Substitutions in an antibody Fv against an MPN domain protein

The target is an MPN domain-containing protein from Candidatus Verstraetearchaeota. Its site combines a strand with exposed backbone groups, an adjoining loop rich in proline and aromatic residues, and one face of a helix.

Target sequence: MFKQVQISRDALEAFLEMCREMYPNENIMLIRGKIKGDKAVVSEFLIPPFSTYGKGFSGFSTHMIPFDLSIIGVAHSHPSGNASPSTEDLNYFYGRLMIIAGWPYAERDIRAYNSKGERLDITIL

Starting Fv: VH: QVQLLESGGKLVKPGGSLRLSCAASGFIVGDALMIWIRQAPGKGLEWISYIFENTDKTIYADSLMGRFTISRDNAKNSLYLQMNSLRTEDTAVYYCARREPVRVSPSSKNDNPMHWGQGTLVTVSS VL: DIVMTQSPLSLPVTPGEPASISCRSSQSLLHSNGGIFLEWYLQKPGQSPQLLIYLVKFRLSGVPDRFSGSGSGTDFTLKISRVEAEDAGVYYCMQASDPQITFGGGTKVEIK

A model of the two together, with the target as the first chain:
Amino acid sequence: MFKQVQISRDALEAFLEMCREMYPNENIMLIRGKIKGDKAVVSEFLIPPFSTYGKGFSGFSTHMIPFDLSIIGVAHSHPSGNASPSTEDLNYFYGRLMIIAGWPYAERDIRAYNSKGERLDITIL
Amino acid sequence: QVQLLESGGKLVKPGGSLRLSCAASGFIVGDALMIWIRQAPGKGLEWISYIFENTDKTIYADSLMGRFTISRDNAKNSLYLQMNSLRTEDTAVYYCARREPVRVSPSSKNDNPMHWGQGTLVTVSS
Amino acid sequence: DIVMTQSPLSLPVTPGEPASISCRSSQSLLHSNGGIFLEWYLQKPGQSPQLLIYLVKFRLSGVPDRFSGSGSGTDFTLKISRVEAEDAGVYYCMQASDPQITFGGGTKVEIK
Repeated sequence: MFKQVQISRDALEAFLEMCREMYPNENIMLIRGKIKGDKAVVSEFLIPPFSTYGKGFSGFSTHMIPFDLSIIGVAHSHPSGNASPSTEDLNYFYGRLMIIAGWPYAERDIRAYNSKGERLDITIL
Repeated sequence: QVQLLESGGKLVKPGGSLRLSCAASGFIVGDALMIWIRQAPGKGLEWISYIFENTDKTIYADSLMGRFTISRDNAKNSLYLQMNSLRTEDTAVYYCARREPVRVSPSSKNDNPMHWGQGTLVTVSS
Repeated sequence: DIVMTQSPLSLPVTPGEPASISCRSSQSLLHSNGGIFLEWYLQKPGQSPQLLIYLVKFRLSGVPDRFSGSGSGTDFTLKISRVEAEDAGVYYCMQASDPQITFGGGTKVEIK
């Protein structure tokens, strides 16, 4: 199980700026990257085109997940400021990595978690 | 560069069937979210169906009542729309489209996540 | 299905003047995942449509900053601060917050 997440400063700043622009609404994105040994290397964040990406859609009983091996997880924002995963976040966990940013969306407000909700270390490159 | 070319549109009698094709170049059709959208003459846009990348998962507009089937053939790099039990209200220009997620960083790599073909006209008339 | 209602149906505009297009949905477009999957498309005469704005307010690269989107819940607006001749065409809003994708009926912007 990997223990560290590496993100370029440019990618992180773009993600956090989008979170600020979406406030007070949540921002949800896909994480593109690779898992190499003990590290997840995040290369970019992607805006899903439709609500059906990354999570199952209630009301239709159909789970539709992009089948792109470079999509390793989901990133989203918490306008409350609490960057811990909710029960709902864990129930709808996609991939192997979750990144959560809490308001006011500074670099110190970002957290990373594995599928068990265990916190991972973040390195900004 | 991404290009999409629809073909197969023609005059068909009500109750008939028709298969539309969409030839793709500049990308692998199986790696993209592919969409059919139509536009009746002088009218607005109406979504028909999409098929997700790297899977057989499809969604259809409820109004079509199971009359249309989206499919693709990666060997021919083509998307298809099989239309059955055609009605006069199915008269439209039919577009295929490719949709990608918008890339947040770096923003300069892919400016256009949505590509459309030129359309092919289907006319359903007695 | 979510009905998308646009107004006005036709909008003649003098070059250099502002334009405003309304799009209203029959139910909230706020998805349980937090996203509002509302987009704006432009179809220029004789052309296929093109995407301008995604997630209510974000312009695609290459879309001029005179275009701005806003709104929440059920009410959405596209504004053009100073209309140019190249802006003529039919504008559509589209929602993908529900799996049944629906478009507005269109607003024809004409340059006078």

Binder residues are marked HC (heavy chain) or LC (light chain), and unmarked residues belong to the target. Numbering runs sequentially along each chain and follows no antibody scheme. All structures and binding effects here are computed, not measured.

1. The first mutant carries HC V102K in CDR-H3, where valine lies against I47 and shares a backbone hydrogen bond with it. After the substitution, the binder is predicted to hold the target more loosely than the starting design, which remains the running best. Lysine keeps these interactions, although HC Y50 loses F50 and LC P99 loses T52. A β-branched, nonpolar side chain may better support this strand-like pairing.

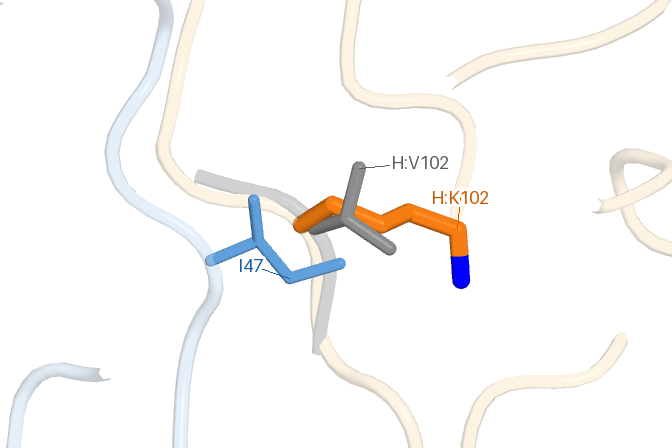
HC V102K beside I47, with the old side chain gray, the new one orange and the target blue. Each close-up shows one of several predicted models, with close polar atoms joined by dashes; a bond that most other predictions lack is treated as absent in the text.

2. HC Y50K replaces a CDR-H2 tyrosine that rests on F50. The mutant's predicted affinity sinks below that of the running best. Lysine leaves F50 and only grazes T52, suggesting that a flexible, charged chain is a poor substitute for an aromatic partner.

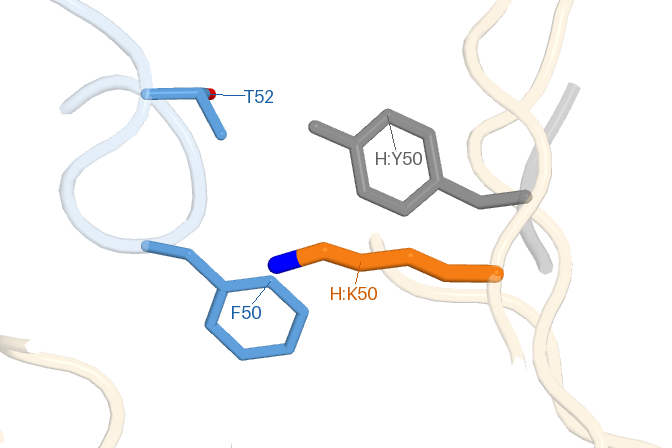
HC Y50K with target F50 and T52.

3. The binder is altered by LC A96M in CDR-L3, where alanine touches F50 and hydrogen-bonds to S51 through its backbone. Its modelled grip is thereby loosened. Methionine still meets F50 but loses the bonds to S51, perhaps because its bulk holds the backbone away.

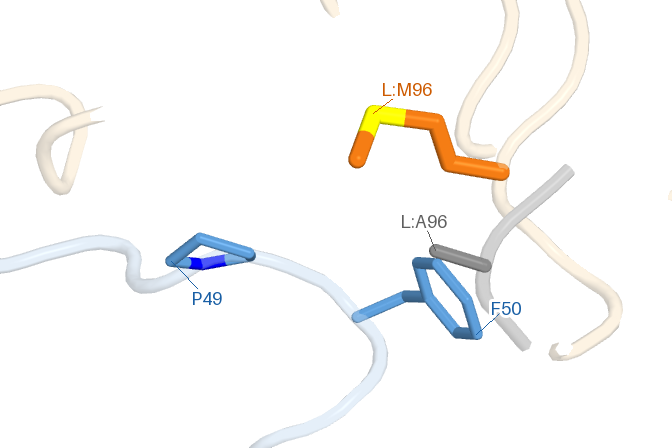
LC A96M with target P49 and F50.

4. HC P101E changes a CDR-H3 proline seated against L46 and P49. The resulting complex is expected to be far looser than with the running best. The glutamate cannot be placed reliably, so contacts offer no explanation, though a charge would plausibly be costly on this nonpolar patch.

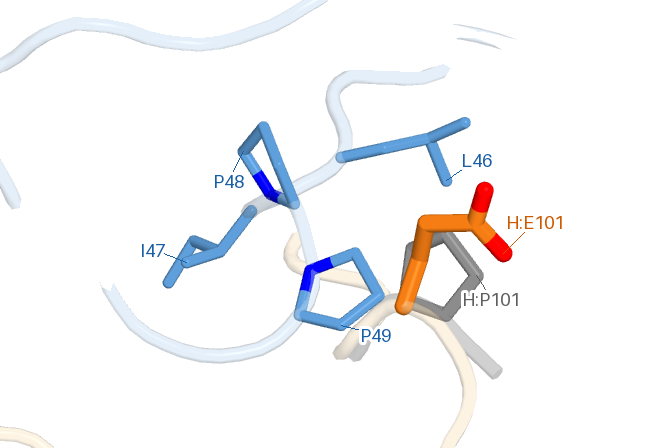
HC P101E with target L46, I47, P48 and P49.

5. HC and LC both contact the target loop, and LC H31R replaces a CDR-L1 histidine touching S51 within it. After the substitution, the binder is predicted to hold on more tightly, and it becomes the running best. Arginine also touches S51, while HC R103 no longer sits close to the like-charged R32. Reduced repulsion might help, but the local contacts do not explain the gain.

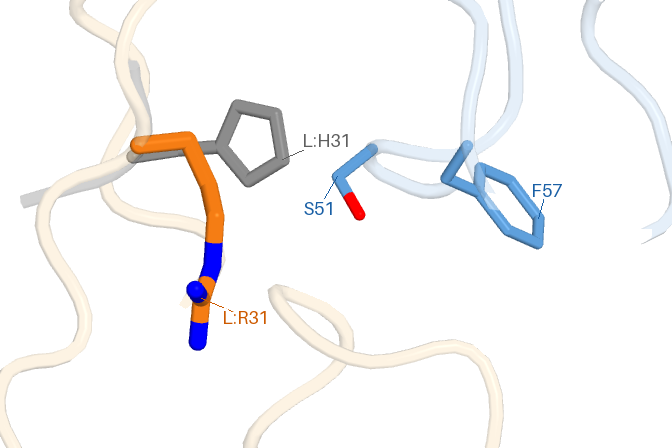
LC H31R with target S51 and F57.

6. HC F52M exchanges a CDR-H2 phenylalanine that contacts Y53 and M64 in the running best. The mutant's computed affinity rises, making it the running best, with LC H31R retained. Methionine keeps Y53 and trades M64 for F57. HC K57 also reaches F57, HC P101 reaches Y53, and LC N33 hydrogen-bonds to K55, although LC P99 loses T52. A flexible hydrophobic chain may let its neighbors settle around the target's rings.

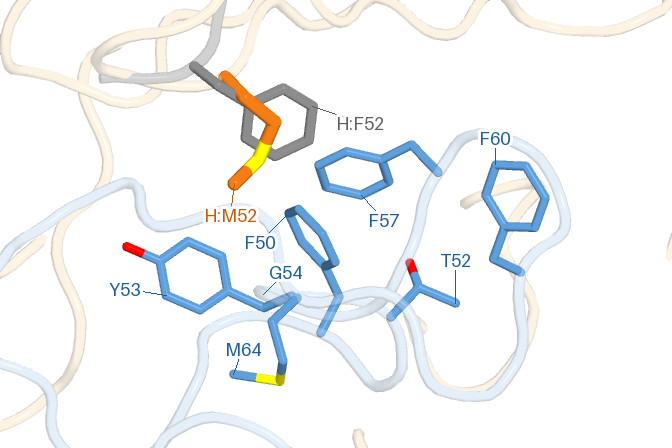
HC F52M with target residues including Y53, F57 and M64.

7. The binder is altered by HC Y50R, at the tyrosine adjoining F50. Its predicted grip is loosened. Arginine maintains that contact, but HC E53 and HC P101 no longer lie against Y53. As with lysine, a cationic chain seems to support this aromatic region less well than tyrosine does.

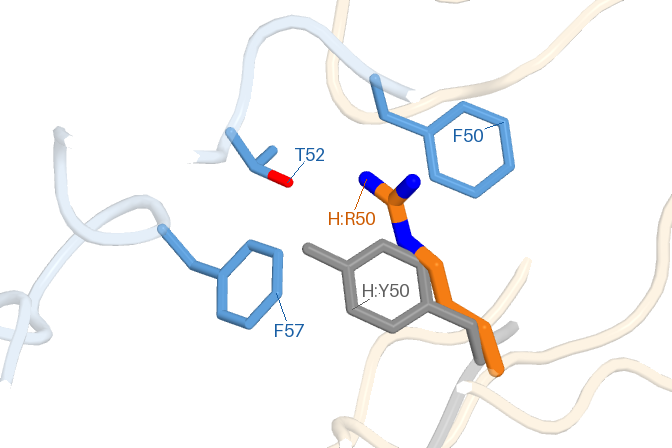
HC Y50R with target F50, T52 and F57.

8. HC P101F replaces the proline that now touches L46, P49 and Y53. This complex is predicted to be much looser than with the running best. Phenylalanine reaches widely, including to L30, P66 and I71, yet loses Y53, while HC E53 and HC K57 give up contacts with target rings. The large side chain probably disturbs the surrounding fit, so extra contact need not be a benefit.

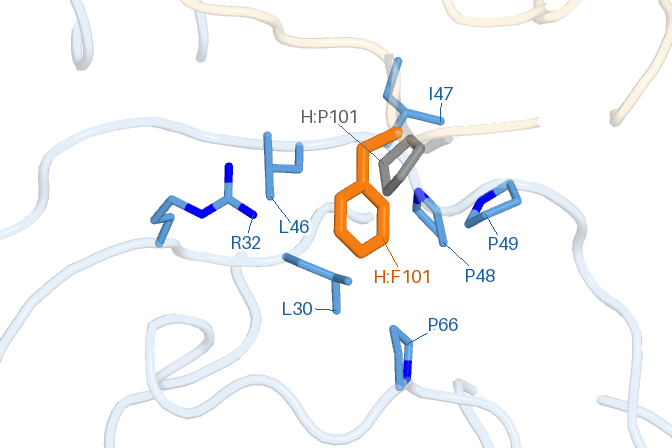
HC P101F with target residues including L30, L46, P49 and P66.

9. LC A96L replaces the alanine that meets F50 and bonds to S51. With leucine, the binder is expected to hold the target more loosely than the running best does. The F50 contact and the backbone pairing with S51 survive, but the additional hydrogen bond to S51 disappears, as do some CDR-H2 contacts. Crowding is again a likely cause.

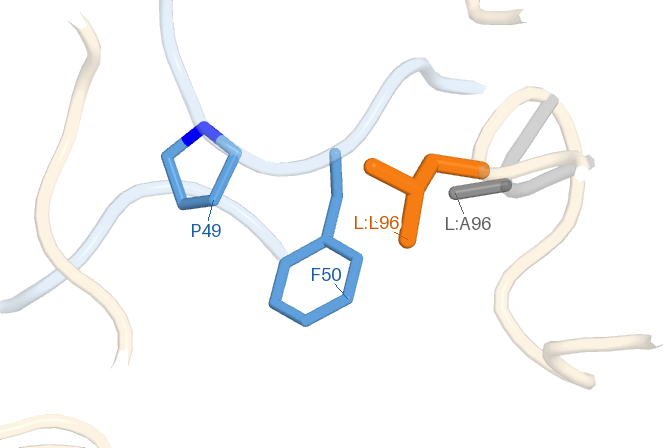
LC A96L with target P49 and F50, the old binder superimposed on the new pose.

10. HC P101V puts valine in place of the proline against L46, P49 and Y53. The mutant's predicted affinity falls far below that of the running best. No dependable arrangement emerges from which to read contacts. Since charged, aromatic and small aliphatic replacements all fare badly, proline's compact ring and backbone constraint probably matter more than hydrophobicity alone.

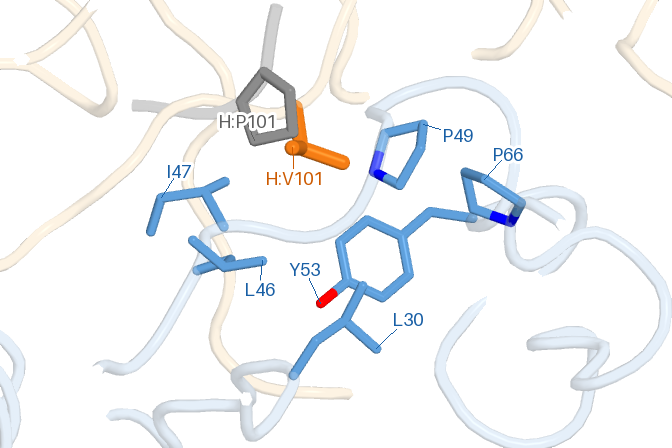
HC P101V with target residues including L46, P49 and Y53.

11. The binder is altered by HC K57E, reversing the charge of a CDR-H2 lysine that leans on F57. Its computed grip is weakened. Glutamate finds no lasting contact with the target. Lysine's longer hydrocarbon stem and positive tip are plausibly better suited to an aromatic ring.

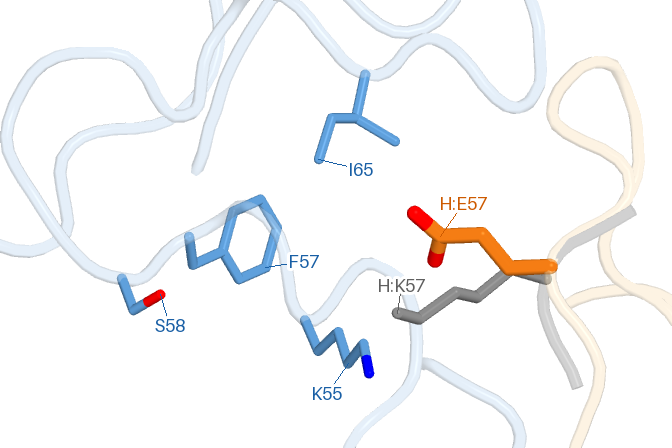
HC K57E with target K55, F57, S58 and I65.

12. LC F37L changes a CDR-L1 phenylalanine that spans P48, P49, F50 and S51. The modelled complex is looser than with the running best. Leucine touches only F50, the binder shifts, and HC L33 loses P49. The broad ring likely provides a platform for the target's prolines that leucine cannot match.

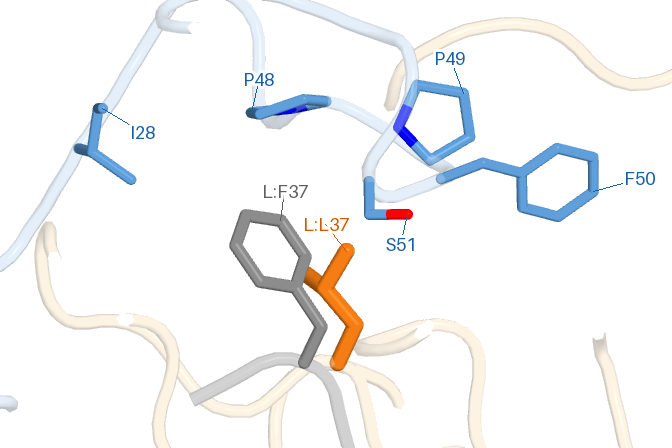
LC F37L with target I28, P48, P49, F50 and S51.

13. HC E53I replaces a CDR-H2 glutamate that hydrogen-bonds to Y53 and lies against Y53 and F67. After the substitution, the binder is predicted to hold on less tightly than the running best. It shifts position, with isoleucine meeting M64, I65 and P66 and forming a backbone bond to H63. HC M52 and HC P101 also lose Y53, suggesting that glutamate helps keep that tyrosine within their reach.

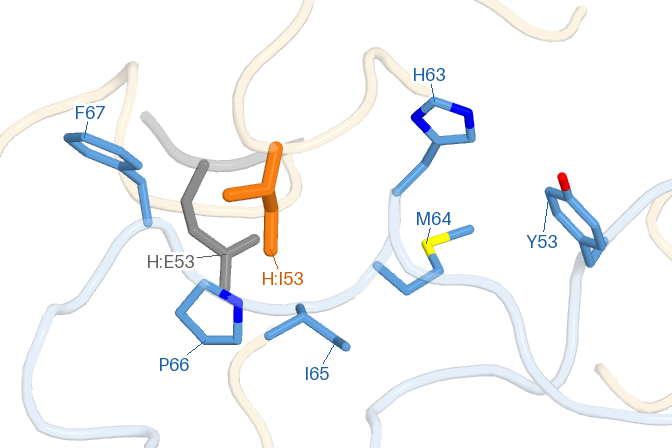
HC E53I with target Y53 and the stretch from H63 to F67.

14. HC V102S puts serine in place of the valine paired with I47. The mutant's computed affinity sinks far below that of the running best. Serine retains the contact and the backbone bond, so local contacts do not explain the size of the loss, though HC N54 loses its bond to F67. Like lysine, serine lacks valine's branched hydrophobic shape, and it offers even less nonpolar surface, which may deepen the penalty.

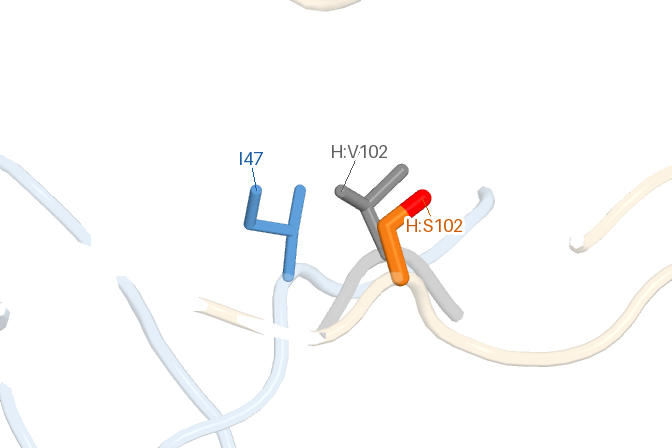
HC V102S with target I47.

15. The binder is altered by LC A96W, at the alanine beside F50 and S51. Its predicted grip is greatly loosened. Tryptophan touches P49, F50 and S51, but the hydrogen bonds to S51 vanish, the binder moves, and HC M52 and HC E53 lose Y53. Together with methionine and leucine, this suggests that a small side chain lets the backbone approach S51 closely.

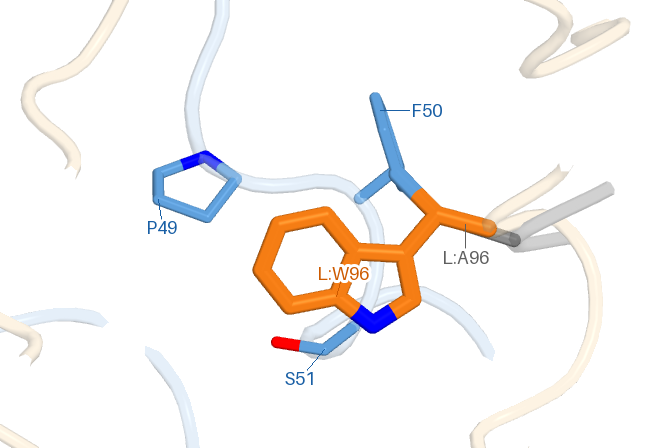
LC A96W with target P49, F50 and S51.

The best design overall is mutant 6, which combines LC H31R and HC F52M. It is predicted to bind far better than the starting Fv, and its interface is modelled with moderate confidence.

Final Fv: VH: QVQLLESGGKLVKPGGSLRLSCAASGFIVGDALMIWIRQAPGKGLEWISYIMENTDKTIYADSLMGRFTISRDNAKNSLYLQMNSLRTEDTAVYYCARREPVRVSPSSKNDNPMHWGQGTLVTVSS VL: DIVMTQSPLSLPVTPGEPASISCRSSQSLLRSNGGIFLEWYLQKPGQSPQLLIYLVKFRLSGVPDRFSGSGSGTDFTLKISRVEAEDAGVYYCMQASDPQITFGGGTKVEIK

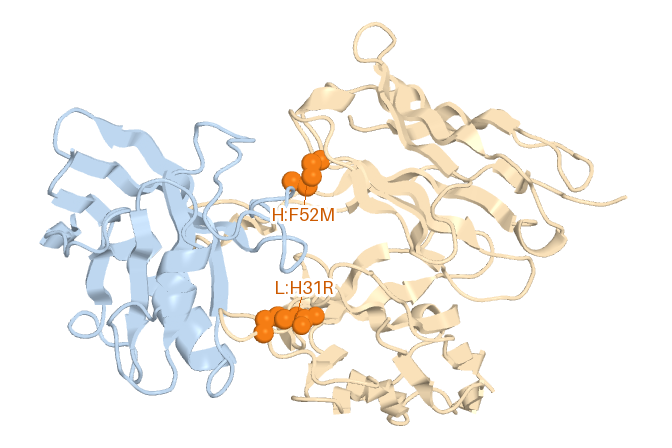
The final complex, with the target pale blue, the binder pale orange, and the side chains from LC H31R and HC F52M as orange spheres.

The predictions favor a binder that pairs with the target's backbone and fits closely around the stretch from F45 to Y53. HC V102 and HC V104 supply backbone bonds to I47 and F45 along with nonpolar contact, and proline is strongly preferred at HC 101. Around P49, F50 and S51, the preferred residues are aromatic at HC 50 and LC 37 and small at LC 96.

Near Y53 and F57, the predictions favor flexible methionine at HC 52, hydrogen-bonding glutamate at HC 53 and lysine at HC 57. Arginine is favored at LC 31 for reasons that remain unclear: in the final model it has no steady target contact, and HC R103 is again near R32. The substitutions to avoid are those that replace HC P101, enlarge LC A96, put polar side chains at HC 102, remove the rings at HC 50 or LC 37, make HC 53 nonpolar or make HC 57 acidic.